The target is an anti-sigma factor from Actinomycetes, or possibly one domain of it.

Target sequence: MLATAAAAFAVGWLVRPTPPPPPLESVAVQVSDPDISATADVVPHTWGVEVKLSGSGFTAGEVYRVAVLEEDGDAAPAGAFLGTGPAELDCNLNSPVLRTDAEGFVVVDASGAVVLSSEF

Starting antibody Fv, with the heavy and light chains each numbered sequentially: VH: QVQLVQSGAEVKKPGSSVKVSCKASGYNIGLFKDSWVRQAPGQGLEYLGIIDVEFNIINYNEKFKGRVTITADKSTSTAYMELSSLRSEDTAVYYCARQRKKKYRGDHYFDVWGQGTMVTVSS VL: DVVMTQSPLSLPVTLGQPASISCRSSQSLVSSKGNNKLYWFQQRPGQSPRRLIYKASNRDSGVPDRFSGSGSGTDFTLKISRVEAEDVGVYYCMQNLHLEYTFGQGTKLEIK

This is the structural model for those sequences.
């Protein structure tokens, strides 16, 4: 009864509960460029904190660099992204800084100026 | 031996700009941070900003509203602070100071200072 | 901004006697790791500032043991057990819990 087994399998898939959303920690974001609109969440991992950045208004084609800050303001690189202008972007940025050691993060433009920051 | 040597005194007119240099010797500037502080005559210390030379991250004191620009040139071991749209209240001694990275023992902040650069703004 | 308030602003002291300088912050200076982000600097006449004390109580290398720092949270003290002629100058506290560092007004130490 191949049709009966397929139907039972399909029903099991359809009524399967979705997993709960991951526990995200929302963090406040301060922007220095009024054209930038952004939100951020962080996720602690055993290998470091992940920054989930969503936003728009990053100059199209410009490279932005992200760093996670430790106590005393030391920076650890967490990657980079190209700005998409008015289009919204979503970035997931990994860092080697454990959440317990992380004090915040910054986004810097090509000149090195901080355009966005967060203090945890 | 570790030291910071700053450029000489300057006399400037209101509305002009000044660029103060801070040359590091005895260490690799690319592994440290360079900070800037000023002191008006008879007054206390005021923070201007800091550059992480390795990562090229720059933080400015918001009070100066884009008038201050901090840069570094690793090839010459020199950091720079430029202050534009000068006013008479910008008359001060400008200091650079080093910040050690976390991976060294001890605390990181303002452990070595330059000799200071007097900037006089008058008409 | 975190406001740093020093007391007294002028401190005449007899040579060989103790001196005490108070520094109070408008907010707690205790970091998430339990460190007090409070620093003390000395500026002798005509010289650049010199760091004396870091993280409230730790004496910097080469600083005489007559200097000591204490306190936590919002109230901090710099003490000199026996003032010497070379101690004349202005003493500043500084906080760095926020990235924009702020200094106290300074305390001018003089020999009577």
């Amino acid at each position: 009864m191949l049709a009966t087994a397929a139907a039972a399998f399909a029903v099991g898939w359809l009524v399967r509960p979705t997993p709960p959303p991951p526990p995200l920690e929302s963090v406040a974001v301060q922007v220095s460029d009024p054209d930038i609109s952004a939100t951020a969440d962080v996720v602690p991992h055993t290998w470091g904190v992940e920054v989930k950045l969503s936003g728009s208004g990053f100059t199209a084609g410009e490279v932005y660099r992200v760093a996670v800050l430790e106590e005393d303001g030391d920076a650890a690189p967490a990657g980079a992204f190209l700005g998409t202008g008015p289009a919204e972007l979503d970035c997931n940025l990994n860092s080697p800084v454990l959440r317990t050691d992380a004090e915040g993060f910054v986004v810097v433009d090509a000149s090195g100026a901080v355009v966005l920051s967060s203090e945890f | 031996q570790v030291q910071l040597v700053q450029s000489g005194a300057e006399v400037k007119k209101p509305g002009s700009s000044v660029k103060v240099s801070c040359k590091a010797s005895g260490y690799n500037i690319g592994l440290f941070k360079d900070s800037w502080v000023r002191q008006a005559p008879g007054q206390g210390l005021e923070y201007l900003g800091i550059i992480d030379v390795e990562f090229n991250i720059i933080n400015y004191n918001e009070k100066f509203k884009g008038r201050v620009t901090i840069t570094a040139d690793k090839s010459t071991s020199t950091a720079y602070m430029e202050l534009s749209s000068l006013r008479s209240e910008d008359t001060a001694v400008y200091y650079c100071a080093r910040q050690r990275k976390k991976k060294y023992r001890g605390d990181h902040y303002f452990d070595v200072w330059g000799q200071g650069t007097m900037v006089t703004v008058s008409s | 901004d975190v406001v740093m308030t020093q007391s007294p602003l002028s401190l005449p002291v007899t040579l060989g006697q103790p001196a005490s300088i108070s520094c109070r912050s408008s907010q707690s200076l205790v970091s998430s790791k339990g460190n007090n982000k409070l620093y003390w600097f000395q500026q002798r006449p005509g010289q650049s500032p010199r760091r004396l004390i870091y993280k409230a109580s730790n004496r910097d290398s080469g600083v005489p043991d007559r200097f000591s720092g204490s306190g936590s949270g919002t109230d901090f003290t710099l003490k000199i057990s026996r003032v010497e002629a070379e101690d004349v100058g202005v003493y500043y506290c500084m906080q760095n819990l926020h990235l924009e560092y702020t200094f106290g007004q300074g305390t001018k130490l003089e020999i009577k």

All structures and changes in binding described here are computed predictions, and none has been measured in an experiment.

What happens if light S32N puts a longer polar side chain in CDR-L1? The substitution is predicted to stabilize the complex greatly. Light Ser32 hydrogen bonds to target Glu103. The asparagine packs against that glutamate, bonds to it through its own backbone, and also reaches the backbone of target Ala102. An amide can both donate and accept hydrogen bonds, which probably suits this junction of loop and strand. Elsewhere, heavy Phe55 gains contact with target Ala75, and light Asn35 packs against target Glu71. This variant becomes the template, the design on which further substitutions are made.

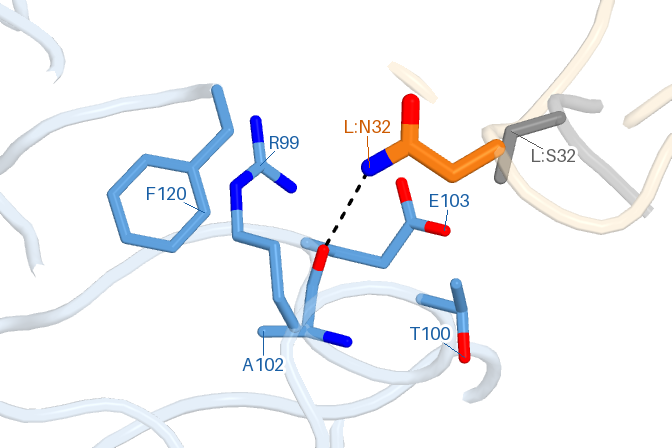
Light S32N beside target Arg99, Thr100, Ala102, Glu103 and Phe120, with the old side chain gray, the new one orange and target residues blue. The close-ups each come from a single predicted structure, whose polar contacts are dashed; the description keeps to bonds found in a majority of the models.

What does light K37M do by removing a positive charge from the same loop? It is predicted to destabilize the complex severely. Light Lys37 rests against target Glu71 and forms salt bridges with it and Asp72, whereas methionine finds no lasting partner. The antibody shifts, and although heavy Lys33 and Lys102 gain salt bridges, heavy Asn56 and Ile58 lose hydrogen bonds. In this template, the lysine seems to help hold the antibody in position.

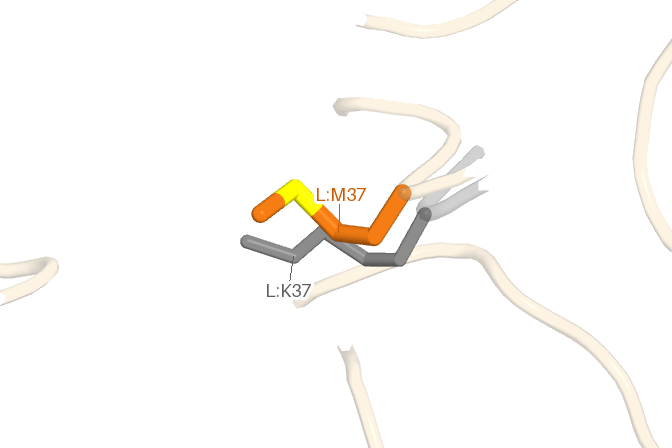
Light K37M, with the old binder laid onto the new pose and no target residue near enough to draw.

How does an aromatic ring fare there, in light K37Y? This too is predicted to destabilize the complex greatly. Tyrosine cannot reproduce the lysine's salt bridges to target Glu71 and Asp72, which may be the reason. The variant cannot be placed reliably on the target, however, so the ring's contacts are unknown.

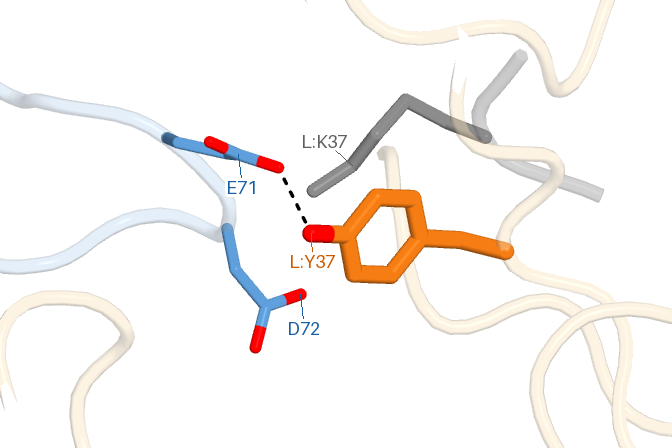
Light K37Y with target Glu71 and Asp72.

What comes of adding a hydroxyl in CDR-H2 with heavy F55Y? The change is predicted to stabilize the complex. Both rings lie against target Ala75 and Pro77, and both residues hydrogen bond to target Arg65 through their backbone. A flat ring is a reasonable partner for these small nonpolar side chains, but the unchanged contacts do not explain the advantage of tyrosine. Heavy Tyr55 joins the template.

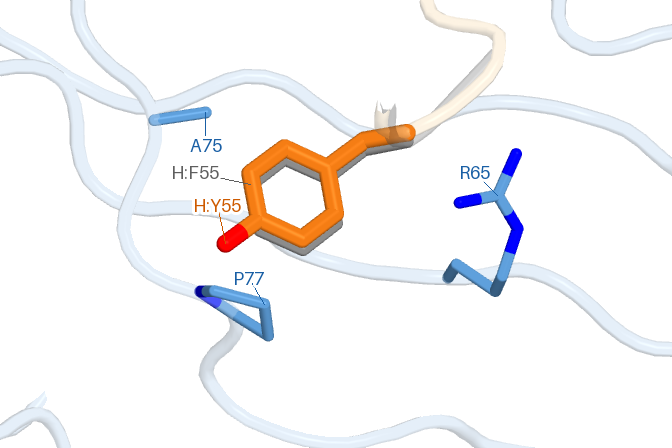
Heavy F55Y with target Arg65, Ala75 and Pro77.

With that tyrosine in place, how does light K37M behave? Again it is predicted to destabilize the complex severely. The salt bridge from light Lys37 to target Asp72 disappears, methionine makes no persistent contact, and the antibody sits differently. The binding position apparently still depends on the lysine, which the template keeps.

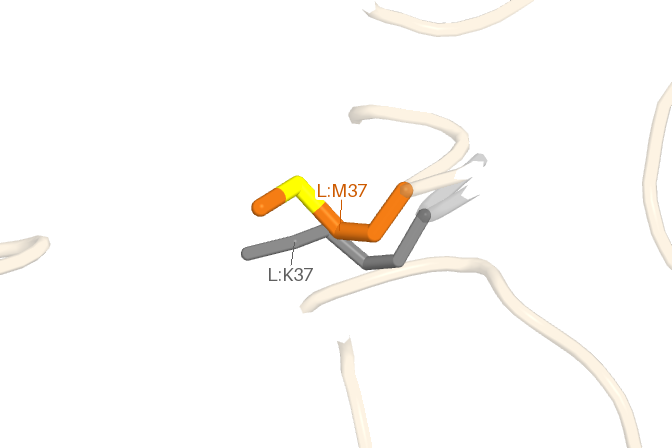
Light K37M, with the old binder superimposed on the new pose and no target residue within drawing range.

What if light L97K brings a charge into CDR-L3? This variant is predicted to stabilize the complex. Light Leu97 only grazes target Glu119, while lysine forms a salt bridge with target Glu103. The likely benefit is that a little-used nonpolar residue now complements an acidic surface. New hydrogen bonds also run from heavy Lys65 and light Asn32 to the backbones of target Ser32 and Phe120, respectively, and light Ser31 settles against target Glu71. The substitution is carried forward.

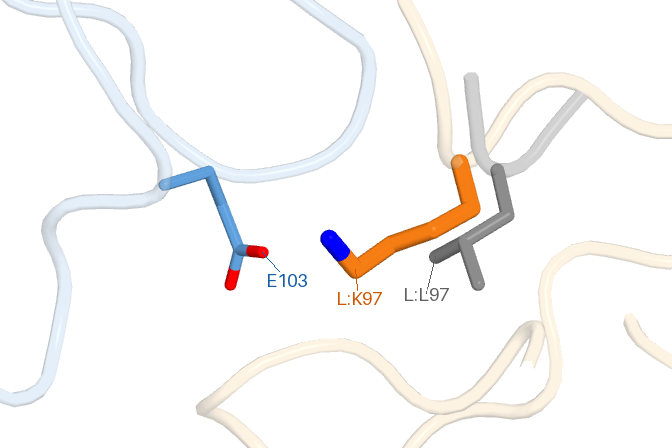
Light L97K with target Glu103.

How does the same loop respond to the smaller, more polar side chain of light L99T? The substitution is predicted to destabilize the complex greatly. The backbone hydrogen bond to target Glu119 survives, but the leucine's packing against target Leu69 does not. Threonine is probably too short and polar for that hydrophobic contact. Light Ser31 also lets go of target Glu71, and heavy Asn56 loses its bond to target Ser111.

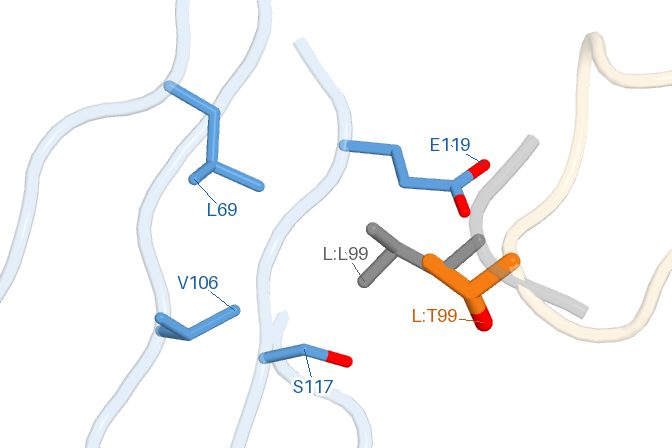
Light L99T with target Leu69, Val106, Ser117 and Glu119.

What follows when heavy I58A trims a CDR-H2 side chain to a methyl group? A large destabilization of the complex is predicted. Heavy Ile58 pairs backbone to backbone with target Gly112 and Val114 and packs against the glycine. Alanine keeps the hydrogen bonds but loses the packing, suggesting that the bulk covering this target loop matters. Contacts elsewhere rearrange, with gains at target Asp72 and Asp74 and losses at target Glu71, Ser111 and Phe120.

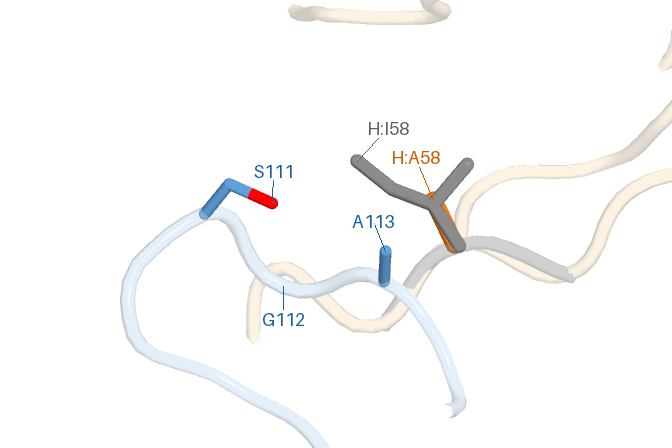
Heavy I58A with target Ser111, Gly112 and Ala113.

And if heavy I58L keeps the size but moves the branch? It is predicted to destabilize the complex, though less than alanine. Leucine preserves both the backbone pairing and the packing against target Gly112, so the contacts offer no clear cause. Isoleucine branches next to the backbone and favors extended conformations, which may suit this pairing better.

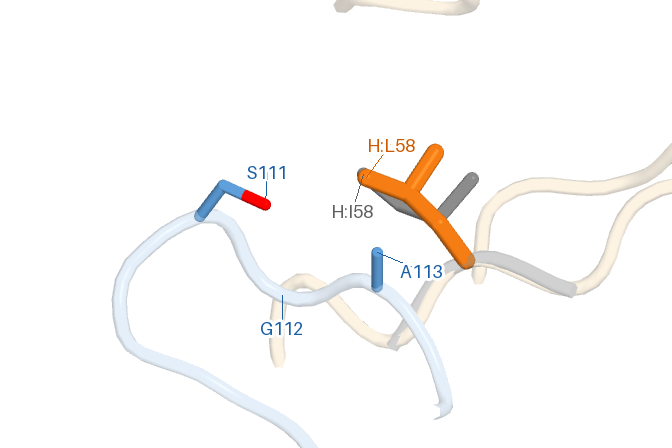
Heavy I58L with target Ser111, Gly112 and Ala113.

What does exchanging one basic residue for another do in CDR-H3, as in heavy R100K? The predicted stability of the complex stays about the same. Heavy Arg100 forms a salt bridge with target Asp72, which the shorter lysine scarcely reaches. That bridge seems dispensable, perhaps because light Lys37 also pairs with the aspartate. The template retains arginine.

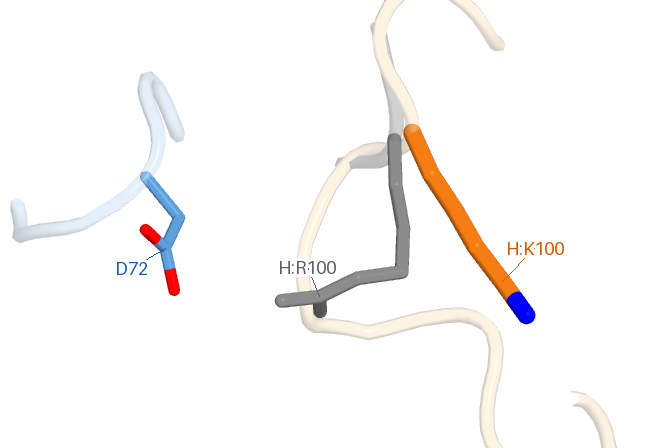
Heavy R100K with target Asp72.

What about adding a charge to CDR-L1 through light N35R? The substitution is predicted neither to stabilize nor to destabilize the complex appreciably. Both residues pack against target Glu71, and the asparagine's hydrogen bond to it gives way to a salt bridge. Heavy Lys33 also gains a bridge to target Asp74. Charged groups pay a price for shedding water, which may cancel the added attraction. Light Asn35 stays.

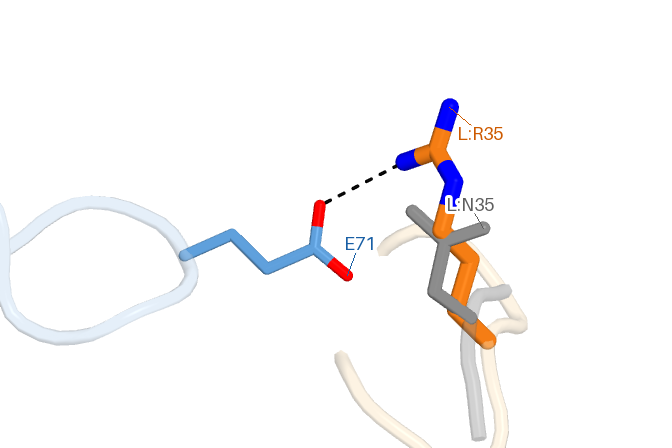
Light N35R with target Glu71.

What is the effect of removing a ring at the end of CDR-L1 with light Y39T? The complex is predicted to be about as stable as before. Light Tyr39 only brushes target Asp72, and threonine has no consistent target contact, so there appears to be little to lose in this template. The variant is not adopted.

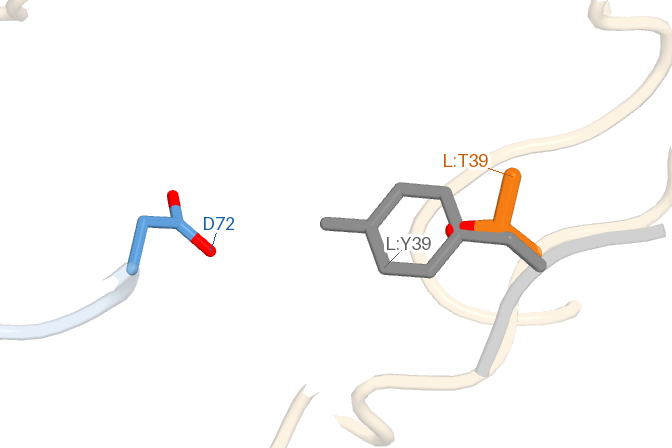
Light Y39T with target Asp72.

How does light K33R, with its broader charged group, compare with the template? It leaves predicted stability essentially unchanged. Like lysine, arginine packs against Asp101 in a short target helix and forms a salt bridge with it. It adds contact with target Glu71, while light Asn32 loses its bond to target Phe120. Either long basic side chain seems to serve, and lysine remains.

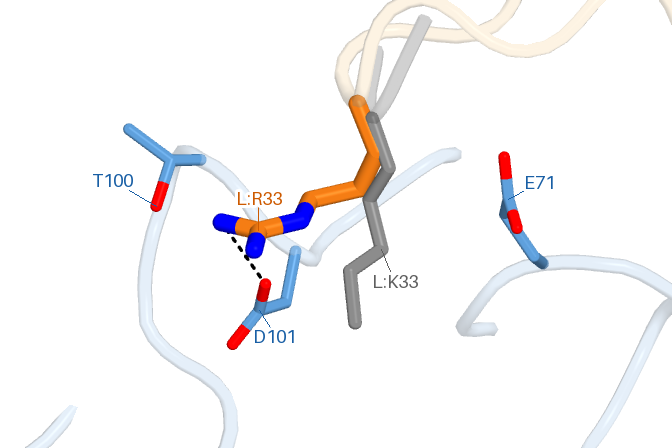
Light K33R with target Glu71, Thr100 and Asp101.

What happens when heavy N56Y places another ring in CDR-H2? No real change in the stability of the complex is predicted. The asparagine's hydrogen bond to the backbone of target Ser111 is lost, but the bond from the binder's backbone to target Arg65 persists, and heavy Lys33 gains a salt bridge to target Asp74. The side chain may matter little here, or the gain may offset the loss. The template is unchanged.

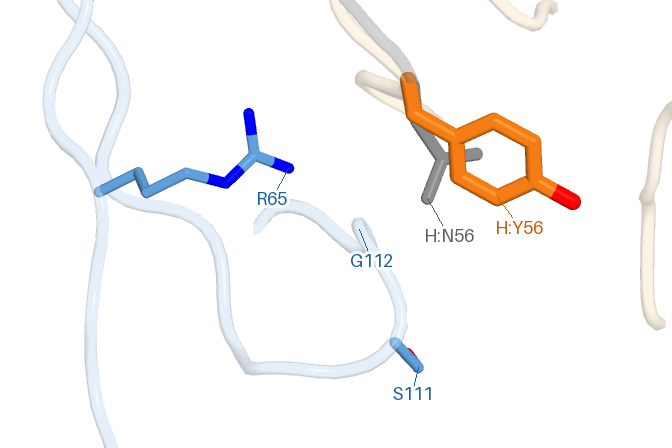
Heavy N56Y with target Arg65, Ser111 and Gly112.

And what does tyrosine do in CDR-L1, as light K33Y? It is predicted to destabilize the complex severely. No dependable binding arrangement emerges, so the new contacts cannot be described. Since lysine and arginine both pair with target Asp101 and fare alike, a reasonable inference is that this position favors a flexible, positively charged side chain.

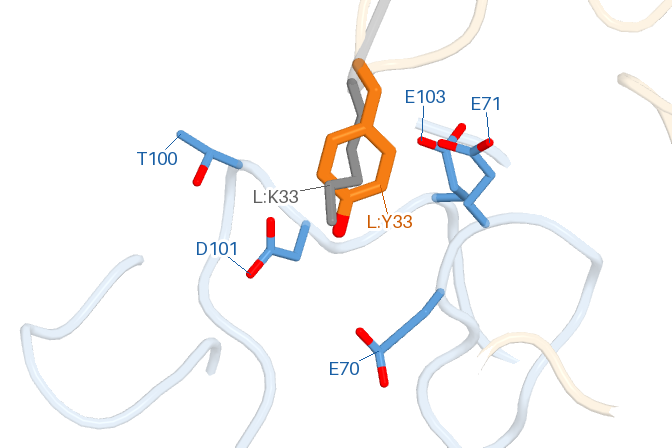
Light K33Y laid onto the earlier design's pose, with target Glu70, Glu71, Thr100, Asp101 and Glu103.

How does light K37M fare on the current template? Here it is predicted to stabilize the complex. The lysine's salt bridge to target Asp72 is lost, but methionine packs against both target Glu71 and Asp72. Light Tyr39 and Asn96 now hydrogen bond to that aspartate, and heavy Lys33 bridges to target Asp74.

The only sequence difference from the previous K37M variant is light L97K. Its salt bridge to target Glu103 may hold the antibody in place, letting methionine pack while neighbors satisfy the aspartate. A substitution's effect can thus reverse with its background. Light Met37 enters the template.

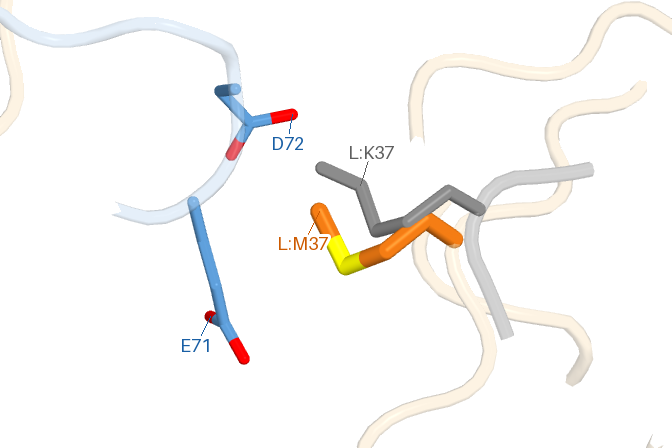
Light K37M with target Glu71 and Asp72.

What if heavy I58E brings an acid into CDR-H2? The substitution is predicted to destabilize the complex. Glutamate keeps the backbone bonds to target Gly112 and Val114 and still packs against the glycine, so lost contacts do not explain the result. Like leucine, it offers more bulk than alanine but lacks the branch next to the backbone, which again suggests a preference for isoleucine's shape. Heavy Ile58 stays.

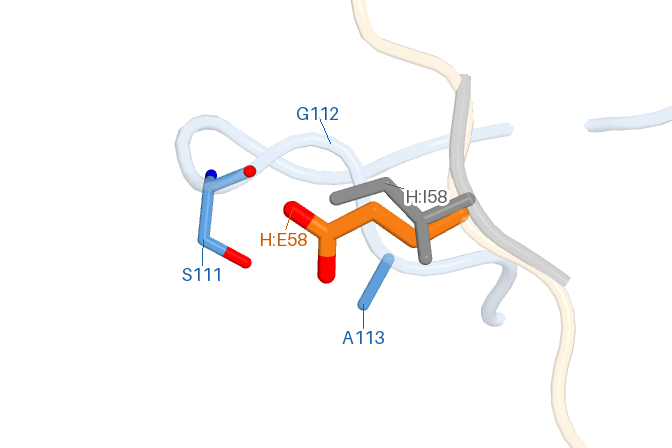
Heavy I58E with target Ser111, Gly112 and Ala113.

The best design overall combines heavy F55Y with light S32N/K37M/L97K, and it is predicted to form a far more stable complex than the starting antibody.

Its sequence: VH: QVQLVQSGAEVKKPGSSVKVSCKASGYNIGLFKDSWVRQAPGQGLEYLGIIDVEYNIINYNEKFKGRVTITADKSTSTAYMELSSLRSEDTAVYYCARQRKKKYRGDHYFDVWGQGTMVTVSS VL: DVVMTQSPLSLPVTLGQPASISCRSSQSLVSNKGNNMLYWFQQRPGQSPRRLIYKASNRDSGVPDRFSGSGSGTDFTLKISRVEAEDVGVYYCMQNKHLEYTFGQGTKLEIK

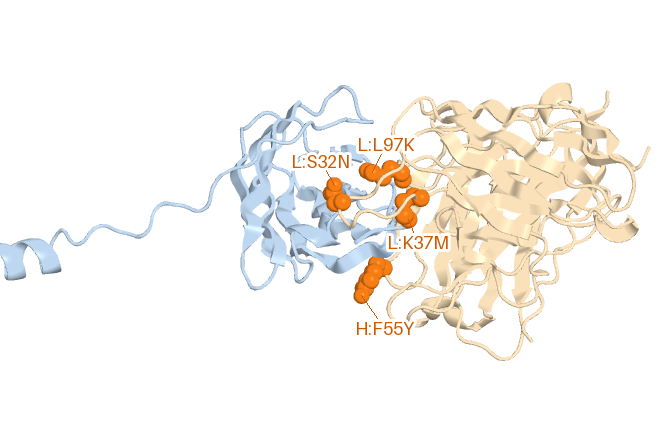
The whole final complex, with the target pale blue, the binder pale orange and side chains that differ from the start as orange spheres.

So what does this target want from a binder? The predictions favor basic and hydrogen-bonding side chains around its acidic residues. Heavy Lys33, Lys102 and Arg105 supply salt bridges to the patch formed by target Glu70, Asp72 and Asp74. Near target Asp101 and Glu103, the favored light chain has asparagine at 32, lysine or arginine at 33, and lysine at 97. Extra charge is not always rewarded: arginine at light 35 brings no predicted gain, and methionine is preferred to lysine at light 37, though only with light Lys97 present.

The predictions also favor well-fitted packing, with tyrosine at heavy 55 over target Ala75 and Pro77, and isoleucine at heavy 58 where the backbone pairs with target Gly112 and Val114. Leucine is preferred to threonine at light 99, although its contact with target Leu69 is not evident in the final structure. Heavy 56, heavy 100 and light 39 tolerate the substitutions tried, at least before light Met37 is introduced.

The predictions argue against shrinking heavy Ile58 or light Leu99, putting leucine or glutamate at heavy 58, placing tyrosine at light 33 or 37, and removing the charge at light 37 without the support of light Lys97.